# Mutating a helical minibinder against a Devosia FMN reductase

The target is an NADPH-dependent FMN reductase from Devosia.

Target sequence: MKIVAVLLGSLSRKSINASLAKALEKLAAPALAFDYLDIASLPHYNNDLWDNPPEAVTRFKAQVSAADAVLIVMPEINRSFPAVIKNALDWGSRPWGQSSWLGKPVSLVGMTPGTSGTAPGQGHLRTILPLFDLIVMGQPEVYLNFKPGLIDDHFEITDDTTRGFLEGYLAKFAAFIDHHGARDLAIAAAAE

Starting binder sequence: MSERERRKAREEAEARREHLDALHALRRKHGGKLAGQATPESKREKDALLDQYIAALQRIARS

Backbone model:
Amino acid sequence: MKIVAVLLGSLSRKSINASLAKALEKLAAPALAFDYLDIASLPHYNNDLWDNPPEAVTRFKAQVSAADAVLIVMPEINRSFPAVIKNALDWGSRPWGQSSWLGKPVSLVGMTPGTSGTAPGQGHLRTILPLFDLIVMGQPEVYLNFKPGLIDDHFEITDDTTRGFLEGYLAKFAAFIDHHGARDLAIAAAAE
Amino acid sequence: MSERERRKAREEAEARREHLDALHALRRKHGGKLAGQATPESKREKDALLDQYIAALQRIARS
Repeated sequence: MKIVAVLLGSLSRKSINASLAKALEKLAAPALAFDYLDIASLPHYNNDLWDNPPEAVTRFKAQVSAADAVLIVMPEINRSFPAVIKNALDWGSRPWGQSSWLGKPVSLVGMTPGTSGTAPGQGHLRTILPLFDLIVMGQPEVYLNFKPGLIDDHFEITDDTTRGFLEGYLAKFAAFIDHHGARDLAIAAAAE
Repeated sequence: MSERERRKAREEAEARREHLDALHALRRKHGGKLAGQATPESKREKDALLDQYIAALQRIARS
């Protein structure tokens, strides 16, 4: 029913967070459909590029603008969120007056091999998300610790407690999107 | 806000709704997933829908 733009903060082909995103997609079906954003193709943000916008930027902004919500799935890099996420946020916020982020529900999840579960990186990211007029879901916070076999080759969560938690999380996110999801009616009303 | 600006906003909302409807139809065709992850053919279909949406937005911006 709802389209979620997925901002996957890892470019690695063997990323544990890429596997997490696919497992969440499977658990969230059919209520949420994931539309993965291509952030690898975005150049470093540069105001000069607006003279002739790169196709990757145009496509990225269109995908975000159409989406009902945003899900950020991220590793932690040097106690913080990945630089590629900040770059994507910056591109989506411009040109002035044409932000693709405005009014969209957003949630964060992350997984690490260590015990932090990306909590410090998510903490940093939460400090800037409101500037983009994103509507951040406050709870639950999702900090996962990777263990071999947690996500199998079919993208099933193999631990019942973890799967139950993530199912509850996704149900709450779907409800959060519905609560804030009068966007089409609000746009139409503003046009009249 | 001018009548031109209001018209463009209505047309943009309609184009977005049409795009979302097309994405949902594509998802139903491919077993409940958006096609970009399944096969090269399904990825091309999703890319074509996005191209159509971008073209619509560009036409509205020029109007």

The 63-residue binder consists of two helices joined by a loop. Helix 1 lies across target residues M1, I3 and S65 to D68, and reaches A191 near the target's C terminus. Helix 2 follows the target helix carrying T58, R59, A62, Q63 and A66. The site thus offers small nonpolar side chains bordered by charges, including target D35, R59 and D68. All structures and binding outcomes here come from prediction rather than measurement.

## 1. H19→L

Binder H19, in helix 1, only grazes target A66. Replacing it with leucine is predicted to weaken binding greatly, and the mutation is dropped. Leucine makes the same marginal contact, while binder H24 loses its packing against target I3. The cost may therefore be indirect, arising from a change in how helix 1 sits.

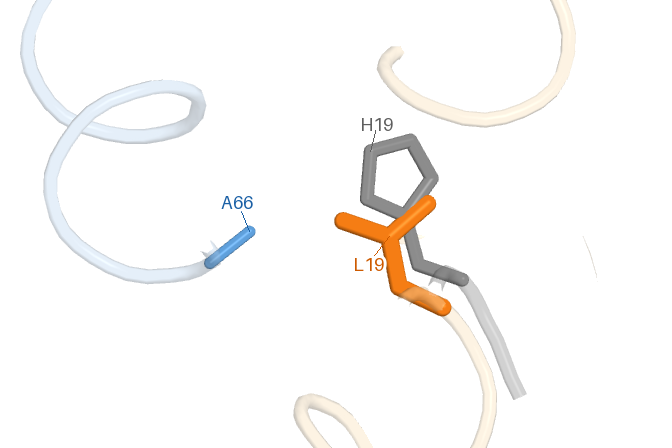
H19→L beside target A66, with the old side chain in gray, the new one in orange and the target in blue. Only one of the repeated predictions is pictured each time, with dashes for its possible hydrogen bonds; only those that persist from model to model count as bonds in the text.

## 2. Q37→R

This variant puts arginine at binder Q37, a loop residue with no persistent target contact. Predicted affinity decreases, so glutamine stays. Arginine finds no stable partner either, and the contacts do not explain the loss.

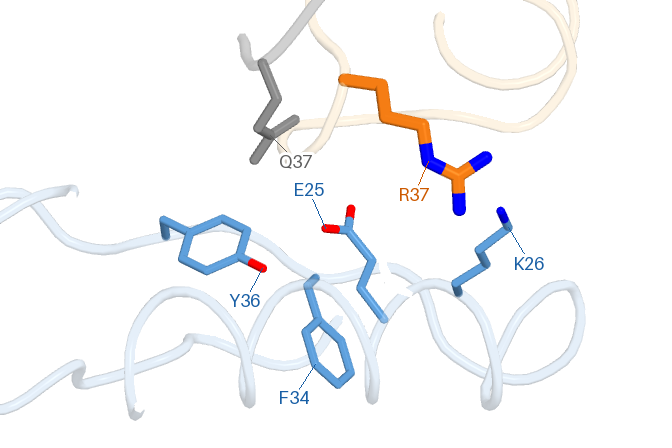
Q37→R with target E25, K26, F34 and Y36.

## 3. I54→K

Binder I54, in helix 2, rests against target T58, R59 and A62. With lysine here, the modelled interaction gets much weaker, and the starting design remains the best so far. The variant cannot be placed reliably on the target. A likely reason is that a branched hydrophobic side chain has given way to a flexible, charged one, beside the already positive target R59.

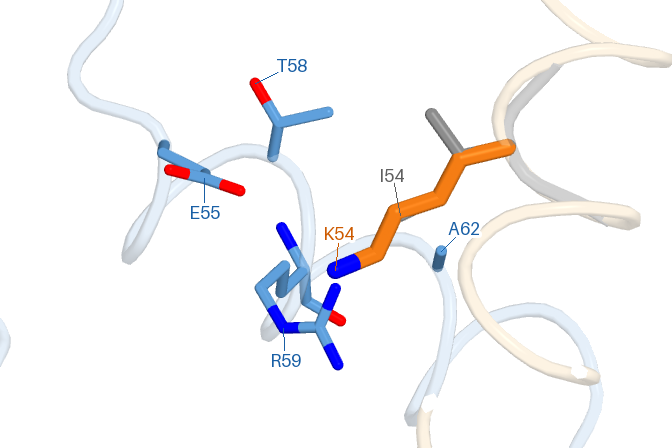
I54→K laid onto the earlier design's pose, with target E55, T58, R59 and A62.

## 4. R16→H

From helix 1, binder R16 hydrogen-bonds to the backbone of target S65, A66 and A67, lies against A66, and forms salt bridges with D68 and D184. Predicted affinity falls sharply with histidine, and arginine is retained. No well-defined binding arrangement emerges for the variant. Histidine is shorter and mostly uncharged, so it probably cannot serve both the carbonyls at the end of the target helix and the nearby carboxylates.

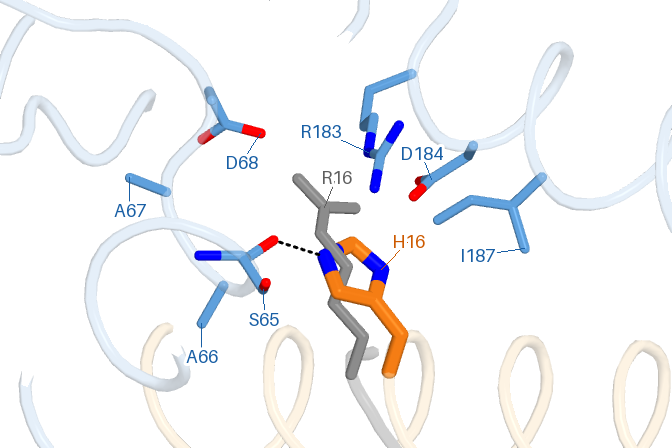
R16→H with target S65, A66, A67, D68, R183, D184 and I187.

## 5. I54→Y

Tyrosine now replaces binder I54 against target T58, R59 and A62. The mutation is predicted to be strongly deleterious and is discarded. As with lysine, the binder's placement becomes uncertain. Together, these variants suggest that this spot suits a compact aliphatic side chain and has little tolerance for a longer one with a polar tip.

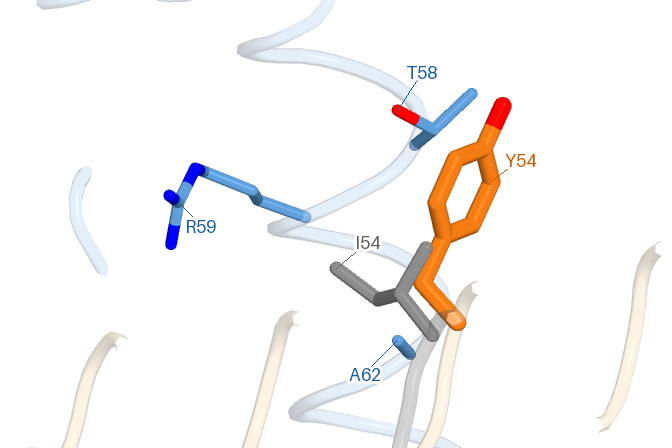
I54→Y with target T58, R59 and A62.

## 6. D47→N

Binder D47, in helix 2, forms a salt bridge with target R59. Changing it to asparagine is predicted to be neutral, so the starting design stands. The amide hydrogen-bonds to the same arginine. The charge at position 47 seems dispensable, perhaps because binder D51 also pairs with target R59.

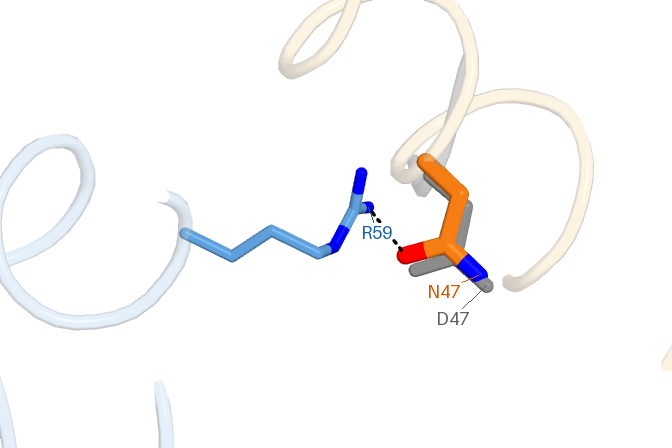
D47→N beside target R59.

## 7. A61→R

This variant puts arginine at binder A61, which sits near the end of helix 2 without a persistent target contact. Predicted affinity rises, making this the best design so far, and R61 is carried forward. The new side chain just brushes target Q98. Its reach or positive charge may help, but so light a contact does not fully explain the gain.

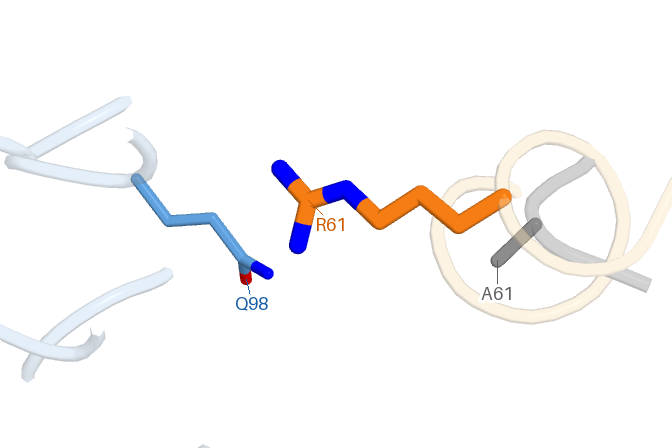
A61→R beside target Q98.

## 8. L34→P

In the best design so far, binder loop residue L34 lies against target E25 and K26. Proline here is predicted to weaken binding and is not kept. It holds the contact with E25 but loses K26. Its shorter reach, or the constraint it places on the backbone, plausibly leaves this loop less well supported on the target.

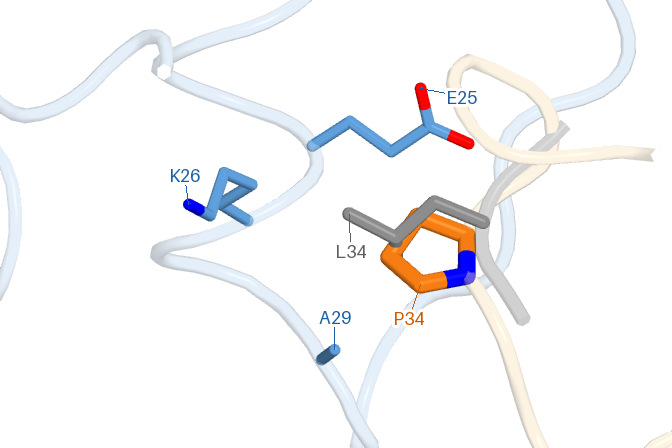
L34→P with target E25, K26 and A29.

## 9. A9→I

Binder A9, in helix 1, makes a glancing contact with target A191. Isoleucine leaves predicted affinity essentially unchanged, and alanine stays. The larger side chain has no consistent contact with the target, which suggests that this peripheral position has little use for extra hydrophobic bulk.

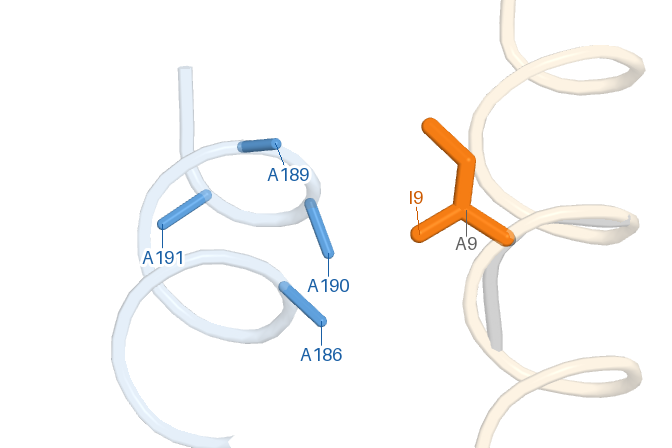
A9→I with target A186, A189, A190 and A191.

## 10. L34→F

Phenylalanine takes the place of binder L34, the loop residue resting on target E25 and K26. The modelled interaction gets weaker, so leucine is retained. The ring still contacts both target residues, but the backbone hydrogen bond between binder G36 and target E25 disappears. Accommodating the ring probably shifts the neighboring stretch of loop.

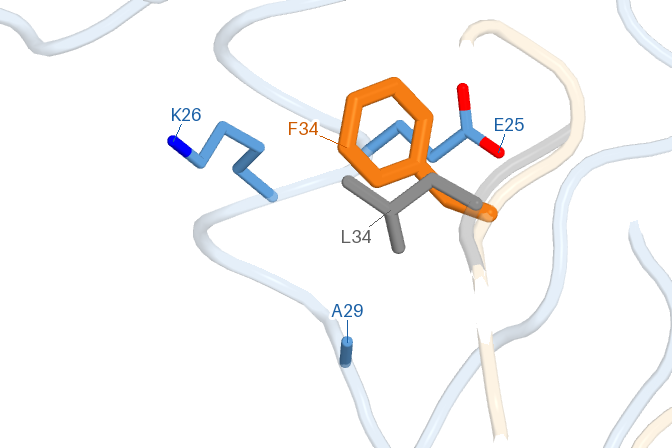
Binder L34→F with target E25, K26 and A29.

## 11. R61→K

Binder R61 lightly touches target Q98 from the end of helix 2. Exchanging it for lysine is predicted to be neutral, and arginine remains. Lysine makes a similarly faint contact with Q98. The advantage over alanine may therefore come from length or positive charge, which these side chains share.

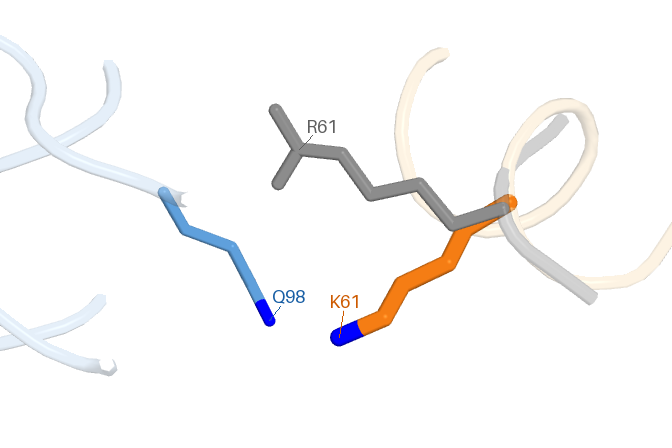
R61→K beside target Q98.

## 12. G36→F

Binder G36, in the loop, has a backbone hydrogen bond with target E25. Phenylalanine here is predicted to strengthen binding, and the variant, carrying A61→R + G36→F, becomes the best design so far.

The hydrogen bond survives, and the ring settles against target K22, E25, K26 and F155. Although lysine and glutamate have charged tips, their methylene groups offer nonpolar surface. Together with target F155, they appear to make a seat for an aromatic ring that glycine leaves empty. Binder M1 also gains contact with target A190, which may contribute.

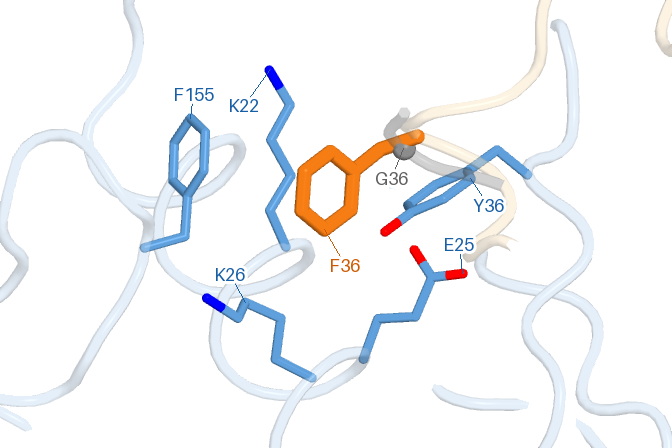
Binder G36→F with target K22, E25, K26, Y36 and F155.

## 13. L34→P

Proline again replaces binder L34, which still contacts target E25 and K26, now with binder F36 nearby. Predicted affinity is about the same as for the best design so far, and leucine stays. Proline touches only target E25, while binder F36 loses both its packing and its backbone hydrogen bond with that residue.

The same mutation is predicted to be deleterious when position 36 is glycine. Presumably the ring's remaining contacts, including target K26, make the loop less dependent on L34. A mutation's effect can depend on its neighbors.

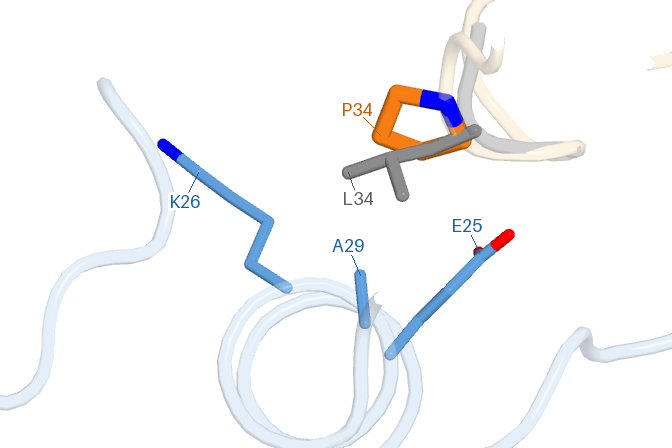
L34→P with target E25, K26 and A29.

## 14. R27→K

At this stage, binder R27 in helix 1 leans on target M1. With lysine, the modelled interaction is about as strong as before, and the mutation is not adopted. Lysine contacts target M1 and A33. The aliphatic stem of either basic residue seems adequate for this nonpolar patch.

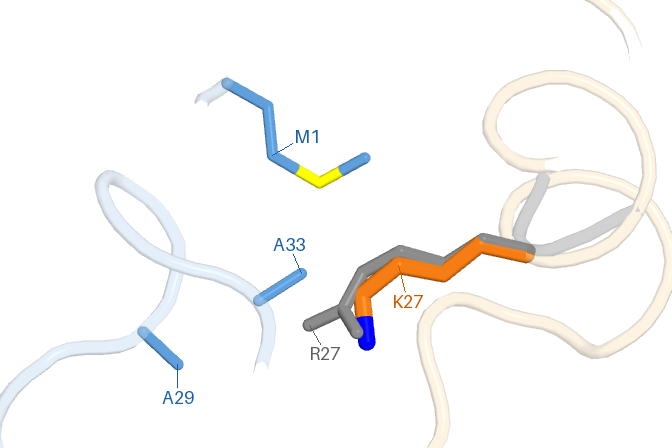
R27→K with target M1, A29 and A33.

## 15. R10→L

Binder R10, in helix 1, hydrogen-bonds to the backbone of target A191 in the starting model but has no lasting contact in the best design so far. Leucine is predicted to be neutral, so arginine remains. The new side chain does not engage the target either, suggesting that this position now contributes little.

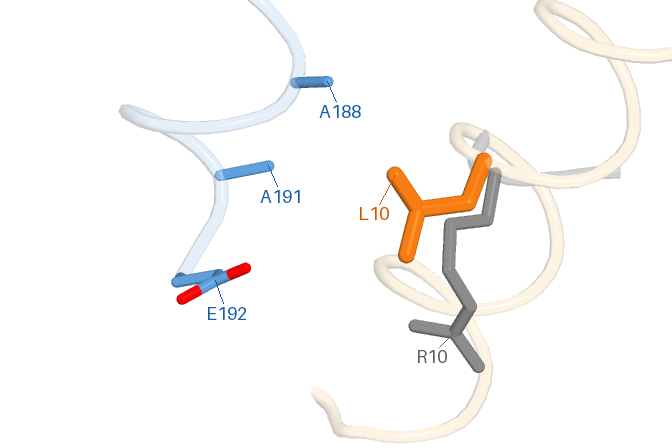
R10→L with target A188, A191 and E192.

## 16. D47→E

Glutamate lengthens binder D47, the helix 2 residue salt-bridged to target R59, while preserving its charge. Predicted affinity hardly moves, and aspartate is kept. Glutamate only skims R59, and binder M1 loses its contact with target A190. Taken with the asparagine variant, this suggests that the salt bridge at position 47 is not essential.

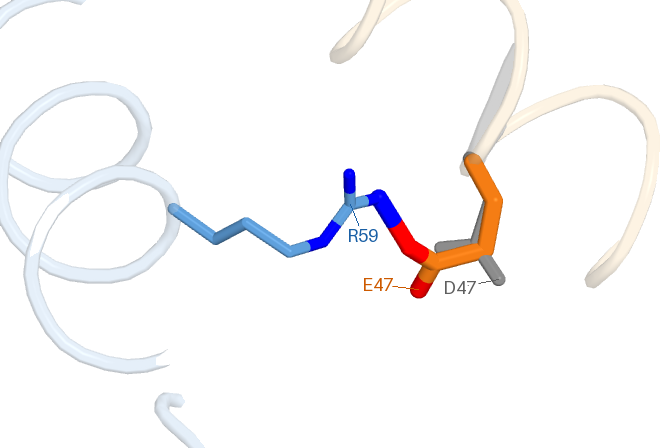
D47→E beside target R59.

## The resulting design and what the target favors

The best design overall carries G36→F + A61→R, and its predicted affinity is much higher than that of the starting binder. Its interface is modelled with confidence.

Final binder sequence: MSERERRKAREEAEARREHLDALHALRRKHGGKLAFQATPESKREKDALLDQYIAALQRIRRS

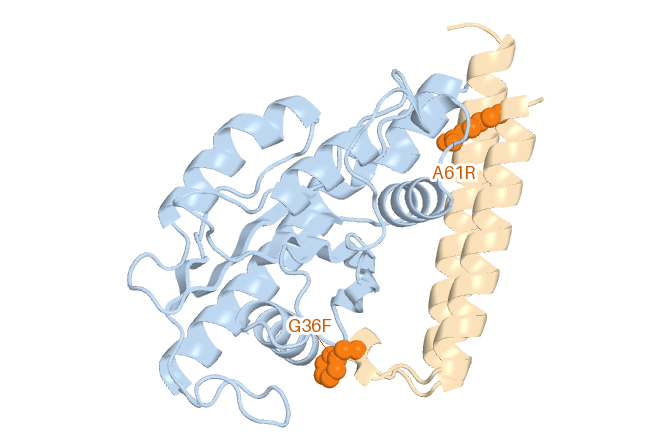
The final complex, with the target in pale blue, the binder in pale orange and the side chains from G36→F + A61→R as orange spheres.

On the binder's helices, the predictions favor arginine at 16, reaching the target's S65 to A67 backbone and D68, and a compact hydrophobic residue, isoleucine, at 54 against target T58, R59 and A62. Binder L20, H24, L50 and Y53 supply further packing, and K46 and D51 supply salt bridges, although none of these is tested by mutation.

In the binder loop, they favor phenylalanine at 36, lying on target K22, E25, K26 and F155, with leucine at 34. A long basic residue is preferred to alanine at binder position 61, for less certain reasons. Binder positions 9, 10, 27 and 47 tolerate the substitutions tried without a predicted gain.

The predictions argue most strongly against giving the binder histidine at 16, leucine at 19, or lysine or tyrosine at 54. They also disfavor arginine at 37 and, while position 36 is glycine, proline or phenylalanine at 34.